# Design review: a helical minibinder for a Pseudomonas Hpt domain

Target, a Pseudomonas Hpt domain-containing protein (possibly one domain of it): MKDTPLASISHTLRALPDDQPLLDDSLLDTLDAILGEELQEVVALFCGKLPGMVDTLLLSLRSGDHESIRHQAHNLKGSAGSMGALALTDLARRIEWQARQRQAIPAADAPSLAALAAATRSALAERYLAQPLPAAGEPARPSSLDTE

Starting binder, 93 residues: SPDEEALRELAEASREALRELAEEPGLTEEEREEVRELAEGVEDDAERLARVLERAVRLLRATGGRDGALFGYYVPFLMALRQVERIIARMRQ

Structure prediction before any mutation:
């Protein structure tokens, strides 16, 4: 595998549409080629952690605390980026940058964040997992094995 | 050879990523010290690099993803480990 397909290529995406691609298919194909069956486990772990990370960032946004927002956006950016969650990563990056600049974060970013996270979770699960995930934000019965 | 070049690139990327990981605030001080030691132990030798990467992956699994930034390092180190293991397997043939 050449390292060029993972490089950022601004010329291919020179015009960013209002709706960015949800997932980076090239990165995910590379993950699949290298990890094989192990990718299913990694996707399950990410999808399991994602609602909590999003809820924590949403709480920070409601608080208005720029340092808390920056920190939680940094965390979401890192995890989402590693999984090729392109749209979610880009939103987290913008929120992190705005918080660093102590700028007001648009009110629309909270529902956008929630919507992108739900869509990302569903898309990854549908593509790589054998079993449907519980819906984010709906109560789920506790399992005998709780995840961290 | 292509495998030797790949090992050099993986070692350099691993060393850099370990140094960056050592600065993540989500690590305990014990974890941070281990990460710094791992960064210093990176070598181009495939088996030695695999041992460093295996320890990094094990350390990051032990964090349980308690900080989302740490998950962002887990996936690349796991990928690097699997790539090095493929190189080792080829070298044994």
């Amino acid at each position: 595998m050449k390292d060029t397909p993972l490089a950022s290529i601004s010329h291919t995406l020179r015009a960013l549409p209002d709706d960015q691609p949800l997932l980076d298919d090239s990165l995910l194909d590379t993950l699949d080629a290298i990890l094989g069956e192990e990718l299913q486990e990694v996707v399950a772990l990410f999808c399991g952690k994602l609602p909590g990370m999003v809820d924590t960032l949403l709480l920070s946004l409601r608080s208005g605390d720029h340092e808390s927002i920056r920190h939680q956006a940094h965390n979401l950016k890192g995890s989402a980026g590693s999984m090729g969650a392109l749209a979610l990563t880009d939103l987290a990056r913008r929120i992190e940058w705005q918080a660093r600049q102590r700028q007001a974060i648009p009110a629309a970013d909270a529902p956008s964040l929630a919507a992108l996270a739900a869509a990302t979770r569903s898309a990854l699960a549908e593509r790589y997992l054998a079993q449907p995930l519980p819906a984010a934000g709906e109560p789920a019965r506790p399992s005998s094995l709780d995840t961290e | 050879s292509p495998d030797e070049e790949a090992l050099r690139e993986l070692a350099e990327a691993s060393r850099e990523a370990l140094r960056e990981l050592a600065e993540e605030p989500g690590l305990t001080e014990e974890e941070r010290e281990e990460v710094r030691e791992l960064a210093e132990g990176v070598e181009d030798d495939a088996e030695r690099l695999a041992r460093v990467l295996e320890r990094a992956v094990r350390l990051l699994r032990a964090t349980g993803g308690r900080d989302g930034a740490l998950f962002g390092y887990y996936v690349p180190f796991l990928m690097a480990l699997r790539q090095v293991e493929r190189i080792i397997a080829r070298m044994r043939q």

The site lay on the target's helices. It combined a hydrophobic surface (L31, I34, L35, V42, L45, F46, M53, M83) with polar side chains, including E38, K49, H71, H74, N75 and S79. The binder faced it mainly with helix 4 and the preceding loop.

All structures and changes in binding described here came from computational modelling, with nothing measured. Each round altered the best binder so far, called the reference.

## Helix 4 and the preceding loop

Round 1 made L78Q and R82Y in helix 4, where L78 had rested against target L35 and E38, and R82 had formed a salt bridge with E38. The variant was predicted to bind far worse, and no reliable complex emerged. Losing a hydrophobic contact and a charge pair together was a plausible cause, though their shares could not be separated.

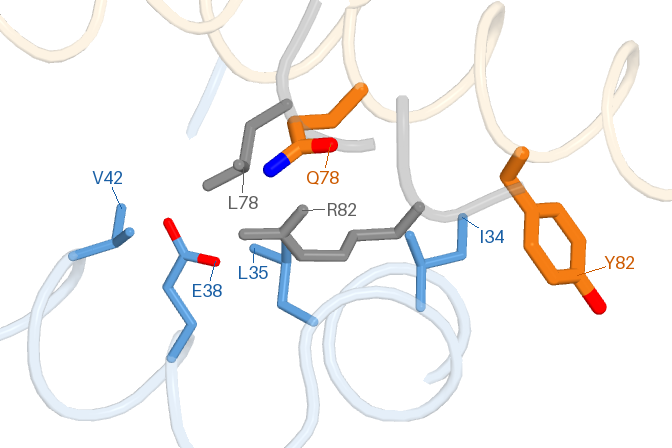
L78Q and R82Y near target I34, L35, E38 and V42, with old side chains gray, new ones orange and target residues blue. The close-ups each come from a single predicted structure, whose polar contacts are dashed; the text follows the consensus of the predictions, so the two can differ.

Round 2 paired D67E in the loop with A80M in helix 4. D67 had hydrogen-bonded to target N75, while A80 had no lasting contact. Predicted binding improved, and this design became the reference. E67 bonded to both target H71 and N75, and the backbone of binder A69 gained a bond to N75. Glutamate's extra reach probably helped, although M80, still without a stable contact, may have contributed indirectly.

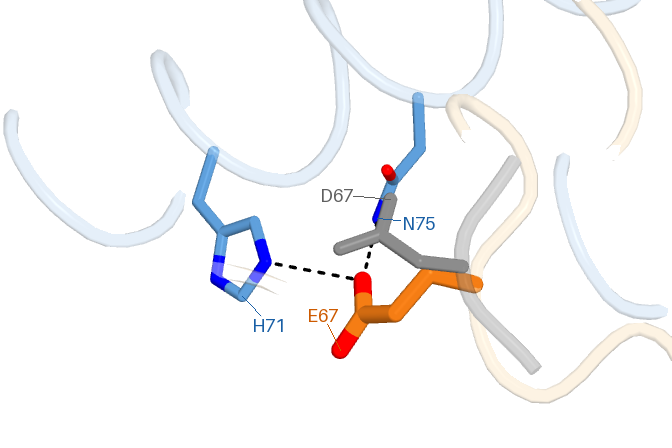
D67E beside target H71 and N75.

Round 3 tried E67H and F71W, replacing that glutamate and a helix 4 phenylalanine seated against target L45, F46, S79 and M83. The pair was predicted to bind far worse. W71 additionally reached target V42 and M53, but H67 had no steady partner, and the bonds from binder A69 to target N75 and binder E24 to target H74 disappeared. The larger ring may have shifted the binder, with the new contacts failing to repay the polar losses.

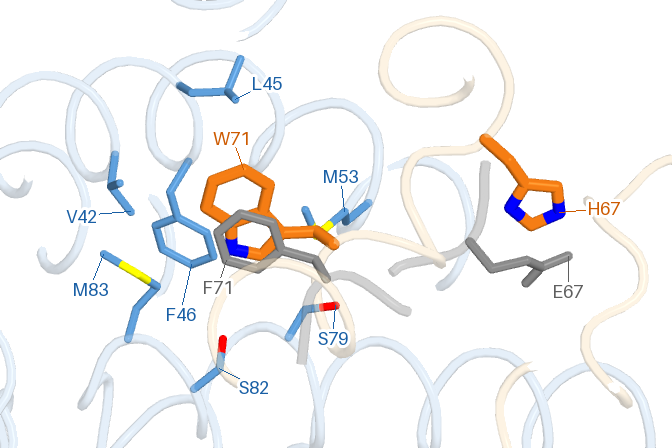
F71W and E67H, with target V42, L45, F46, M53, S79, S82 and M83.

In round 4, E67N and R82K changed the partners of target H71 and N75 and of target E38, respectively. Predicted binding fell sharply. K82 kept the salt bridge and touched target I34, but N67 only grazed N75. Binder A69 lost its bond to N75, and binder L78 its contact with E38. The shorter, neutral residue at 67 may have been responsible, or lysine may have fitted less well than arginine.

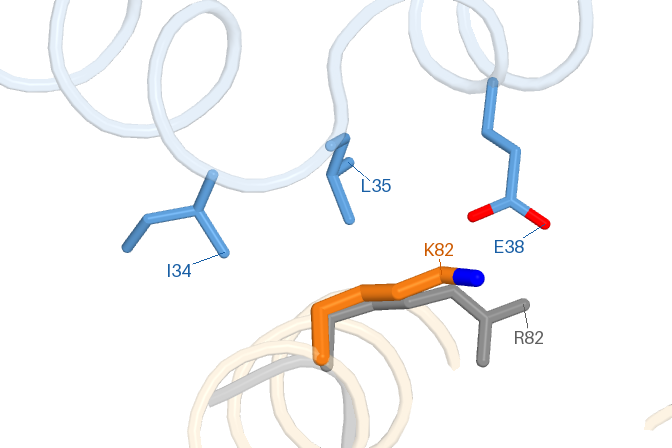
R82K near target I34, L35 and E38.

## The margins of the site

Round 5 combined L60I in helix 3 with R86V in helix 4. L60 had only brushed target L145, whereas R86 had lain against target I34 and hydrogen-bonded to the backbone of A33 and I34. The design was predicted to bind worse. Neither new residue held a target contact. Lost bonds could have mattered, but so could placing two β-branched residues, which helices tend to disfavor.

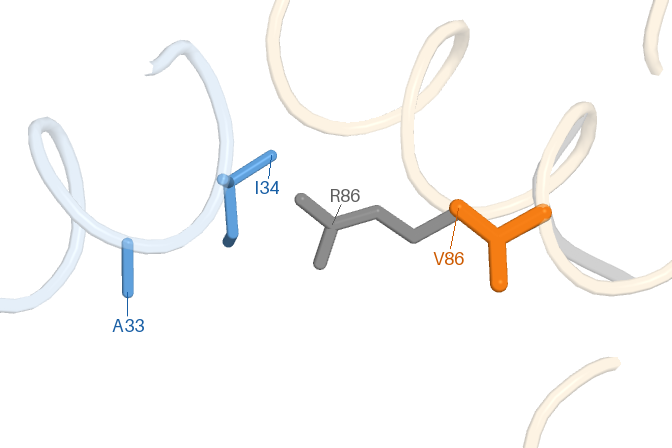
R86V beside target A33 and I34.

Round 6 introduced E24D and R61E. Loop residue E24 had bonded to target H74, and in this reference R61, on helix 3, had contacted target S144 and L145. Predicted binding was about the same, so the reference stayed. Both positions lost their contacts, and the bonds from binder E67 and A69 went too. The contacts did not explain this tolerance, a caution against treating any one hydrogen bond as essential.

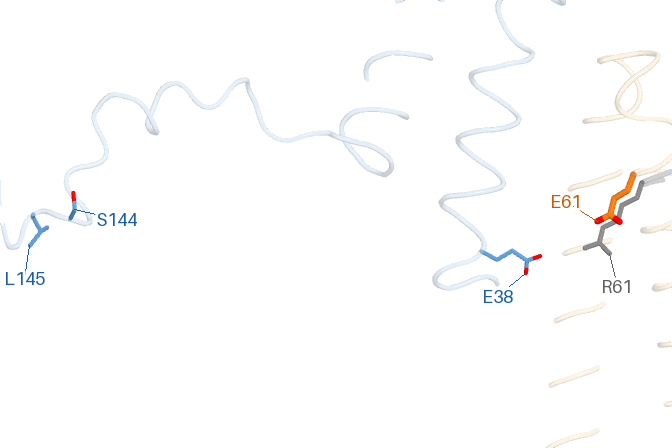
R61E with target E38, S144 and L145.

## Around the start of helix 4

Round 7 made G65F in the loop and P76Q in helix 4. G65 had scarcely touched target K49 and L145, and P76 had skimmed target S82. The variant was predicted to bind better and replaced the reference. F65 packed against target L45, Q76 had no persistent contact, and the backbone of binder G68 gained a bond to target N75. Covering more hydrophobic surface and restoring a backbone NH within the helix were both credible explanations.

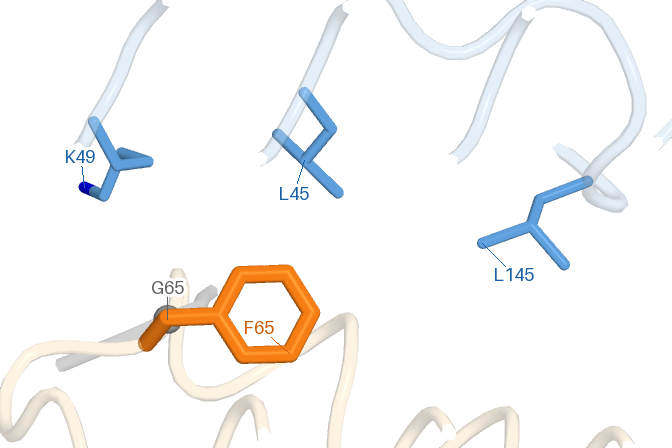
G65F near target L45, K49 and L145.

Round 8 applied E24N and E67R to the loop glutamates that had bonded to target H74 and to target H71 and N75. This was predicted to bind worse. N24 lost its partner, and R67 barely reached N75. The backbones of binder G68 and A69 both let go of N75, with G68 bonding to target S79 instead. A long, positive side chain seemed poorly matched to this patch, though E24N may have shared the cost.

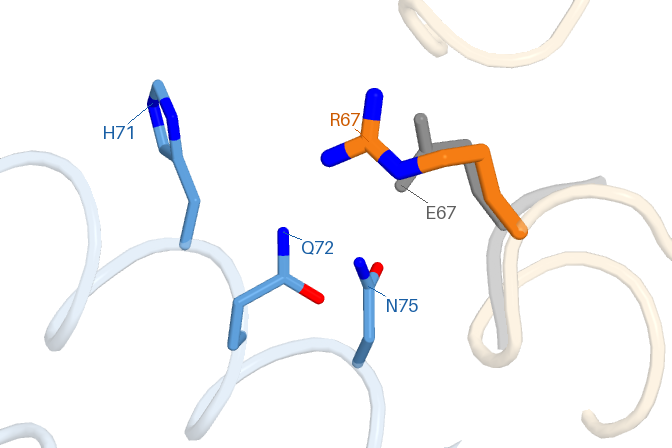
E67R beside target H71, Q72 and N75.

Round 9 brought G68L and F71M to helix 4, where G68 had bonded to target N75 through its backbone and F71 had covered target L45, F46, S79 and M83. Much worse binding was predicted. L68 packed against target K49, M53 and S79 without the N75 bond, while M71 gained target V42 and lost S79. Added bulk at 68 and the loss of a rigid ring may both have disturbed the fit.

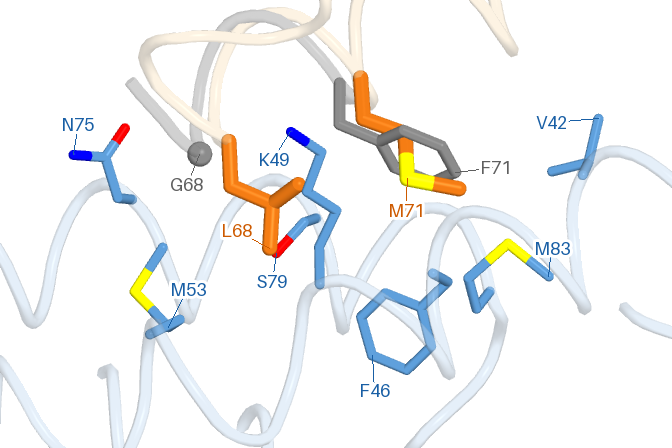
F71M and G68L among target V42, F46, K49, M53, N75, S79 and M83.

Round 10 tested A69I and R86S in helix 4. A69 had made a backbone bond to target N75, and R86 had held target A33 and I34. The prediction was essentially unchanged, and neither substitution was kept. I69 retained the bond and added packing on target H74 and G78, while S86 had no stable contact. Either a gain offset a loss, or neither mattered much.

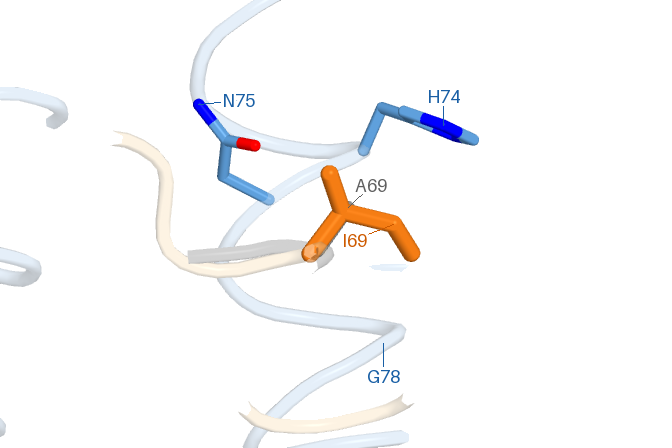
A69I beside target H74, N75 and G78.

In round 11, F65E and R86Y replaced the loop ring on target L45 and the arginine at target A33 and I34. The result was predicted to bind far worse. E65 made a backbone bond to target K49 but no longer packed on L45, Y86 found no steady partner, and binder G68 lost its N75 bond. Trading hydrophobic cover for a charge was a likely cost, though Y86 was not tested alone.

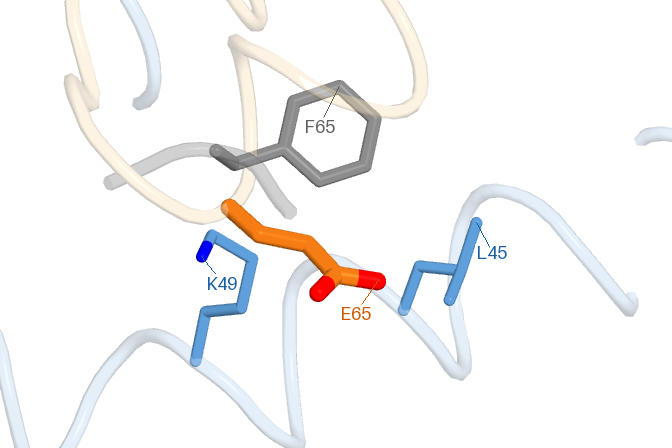
F65E near target L45 and K49.

Round 12 joined G41A, at a helix 2 position with no lasting target contact, to E67D, which shortened the partner of target H71 and N75. Predicted binding held about level, and the reference remained. A41 made no steady contact either. D67 bonded to H71 and rested against N75, while binder G68 lost its N75 bond. In this background, either acid appeared adequate.

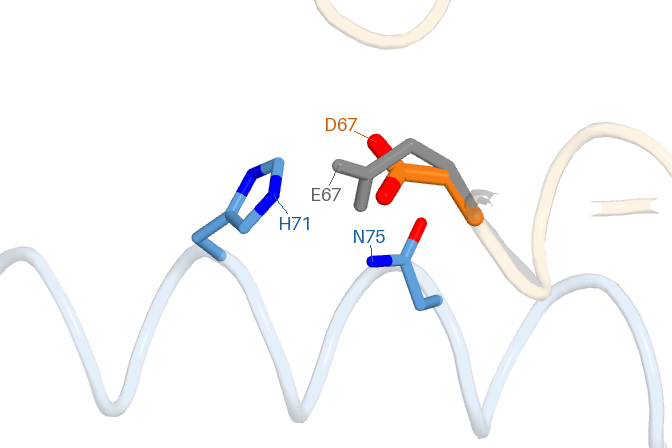
E67D with target H71 and N75.

## Along the face of helix 4

Round 13 made F71A and R82M, replacing the ring against target L45, F46, S79 and M83 and the salt bridge partner of target E38. The variant was predicted to bind far worse, with no dependable binding arrangement. Alanine presumably left the hydrophobic patch unfilled, and methionine offered no charge to pair with E38.

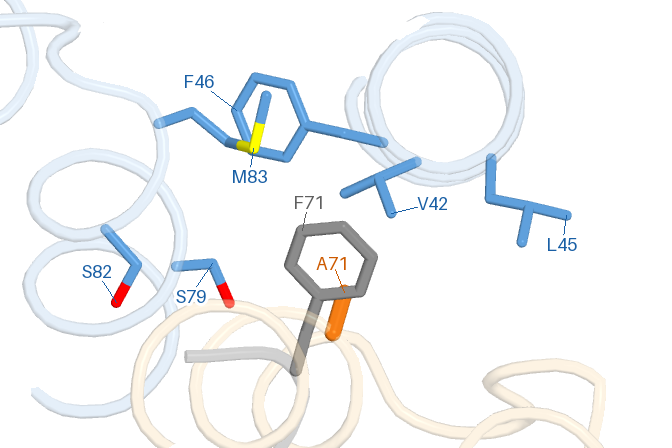
F71A facing target V42, L45, F46, S79, S82 and M83.

Round 14 combined E67D, again at target H71 and N75, with M79A. M79 had spread across target T30, L31, I34 and L35. Little change in binding was predicted, and the pair was not retained. D67 behaved as in round 12, while A79 only grazed L31, I34 and L35. Binder V75 now reached L31, perhaps compensating for the lost methionine.

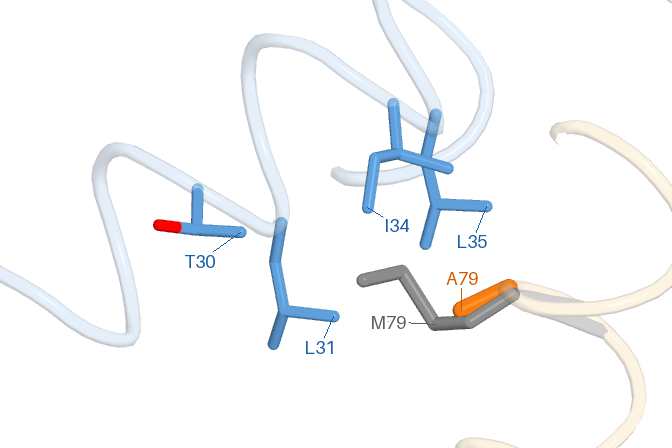
M79A beside target T30, L31, I34 and L35.

Round 15 tried R86E and M91Q late in helix 4. R86 had contacted target A33 and I34, while M91 had no regular partner. The design was predicted to bind about as well as the reference, which stayed. Neither new residue held a contact. Since even charge reversal was tolerated, the R86 bonds looked dispensable, suggesting that their loss alone did not explain rounds 5 and 11.

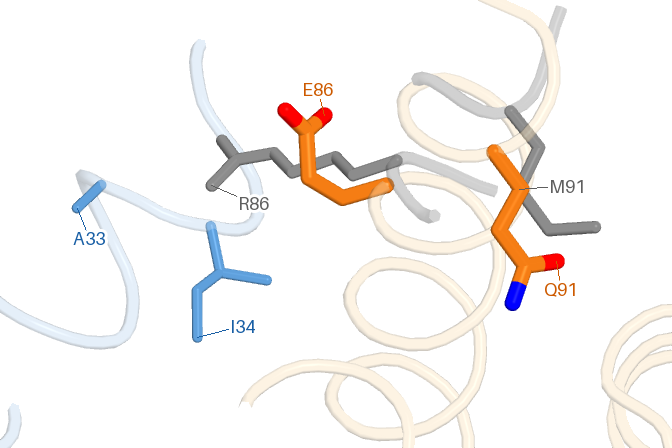
R86E and M91Q, with target A33 and I34.

Round 16 paired R58N, at a helix 3 position without stable target contact, with G68L, at the glycine bonded to target N75. Worse binding was predicted. N58 remained without a partner, and L68 again exchanged the N75 bond for packing on target K49, M53 and S79. Leucine had now appeared in two unfavorable variants, suggesting that this close approach suited glycine better.

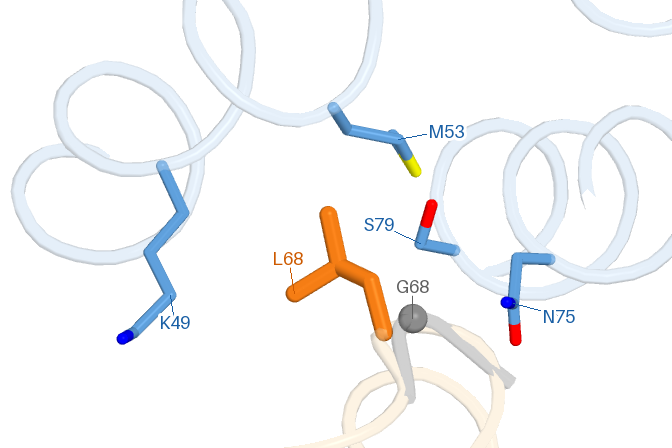
G68L among target K49, M53, N75 and S79.

## What the target wants

The best design came from round 7 and carried G65F, D67E, P76Q and A80M. It was predicted to bind far better than the start, with a confidently modelled interface.

Final binder: SPDEEALRELAEASREALRELAEEPGLTEEEREEVRELAEGVEDDAERLARVLERAVRLLRATGFREGALFGYYVQFLMMLRQVERIIARMRQ

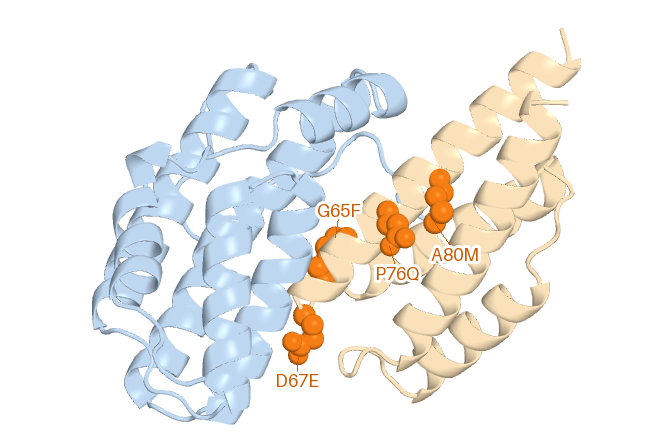
The final complex, with the target pale blue, the binder pale orange and side chains differing from the start as orange spheres.

The predictions favored binder phenylalanines at 71, against target L45, F46 and M83, and at 65, over L45. They also favored L78 against target L35 and R82 paired with target E38. Beside target H71 and N75, the preferred arrangement was an acid at binder 67 and glycine at 68, with the backbone of 68 and 69 free to bond to N75. Binder positions 69, 79 and 86 looked more forgiving.

The changes to avoid were histidine, asparagine or arginine at 67, leucine at 68, glutamate at 65, and replacement of F71 or R82, even by similar residues. Because substitutions always came in pairs, each of these preferences remained an inference.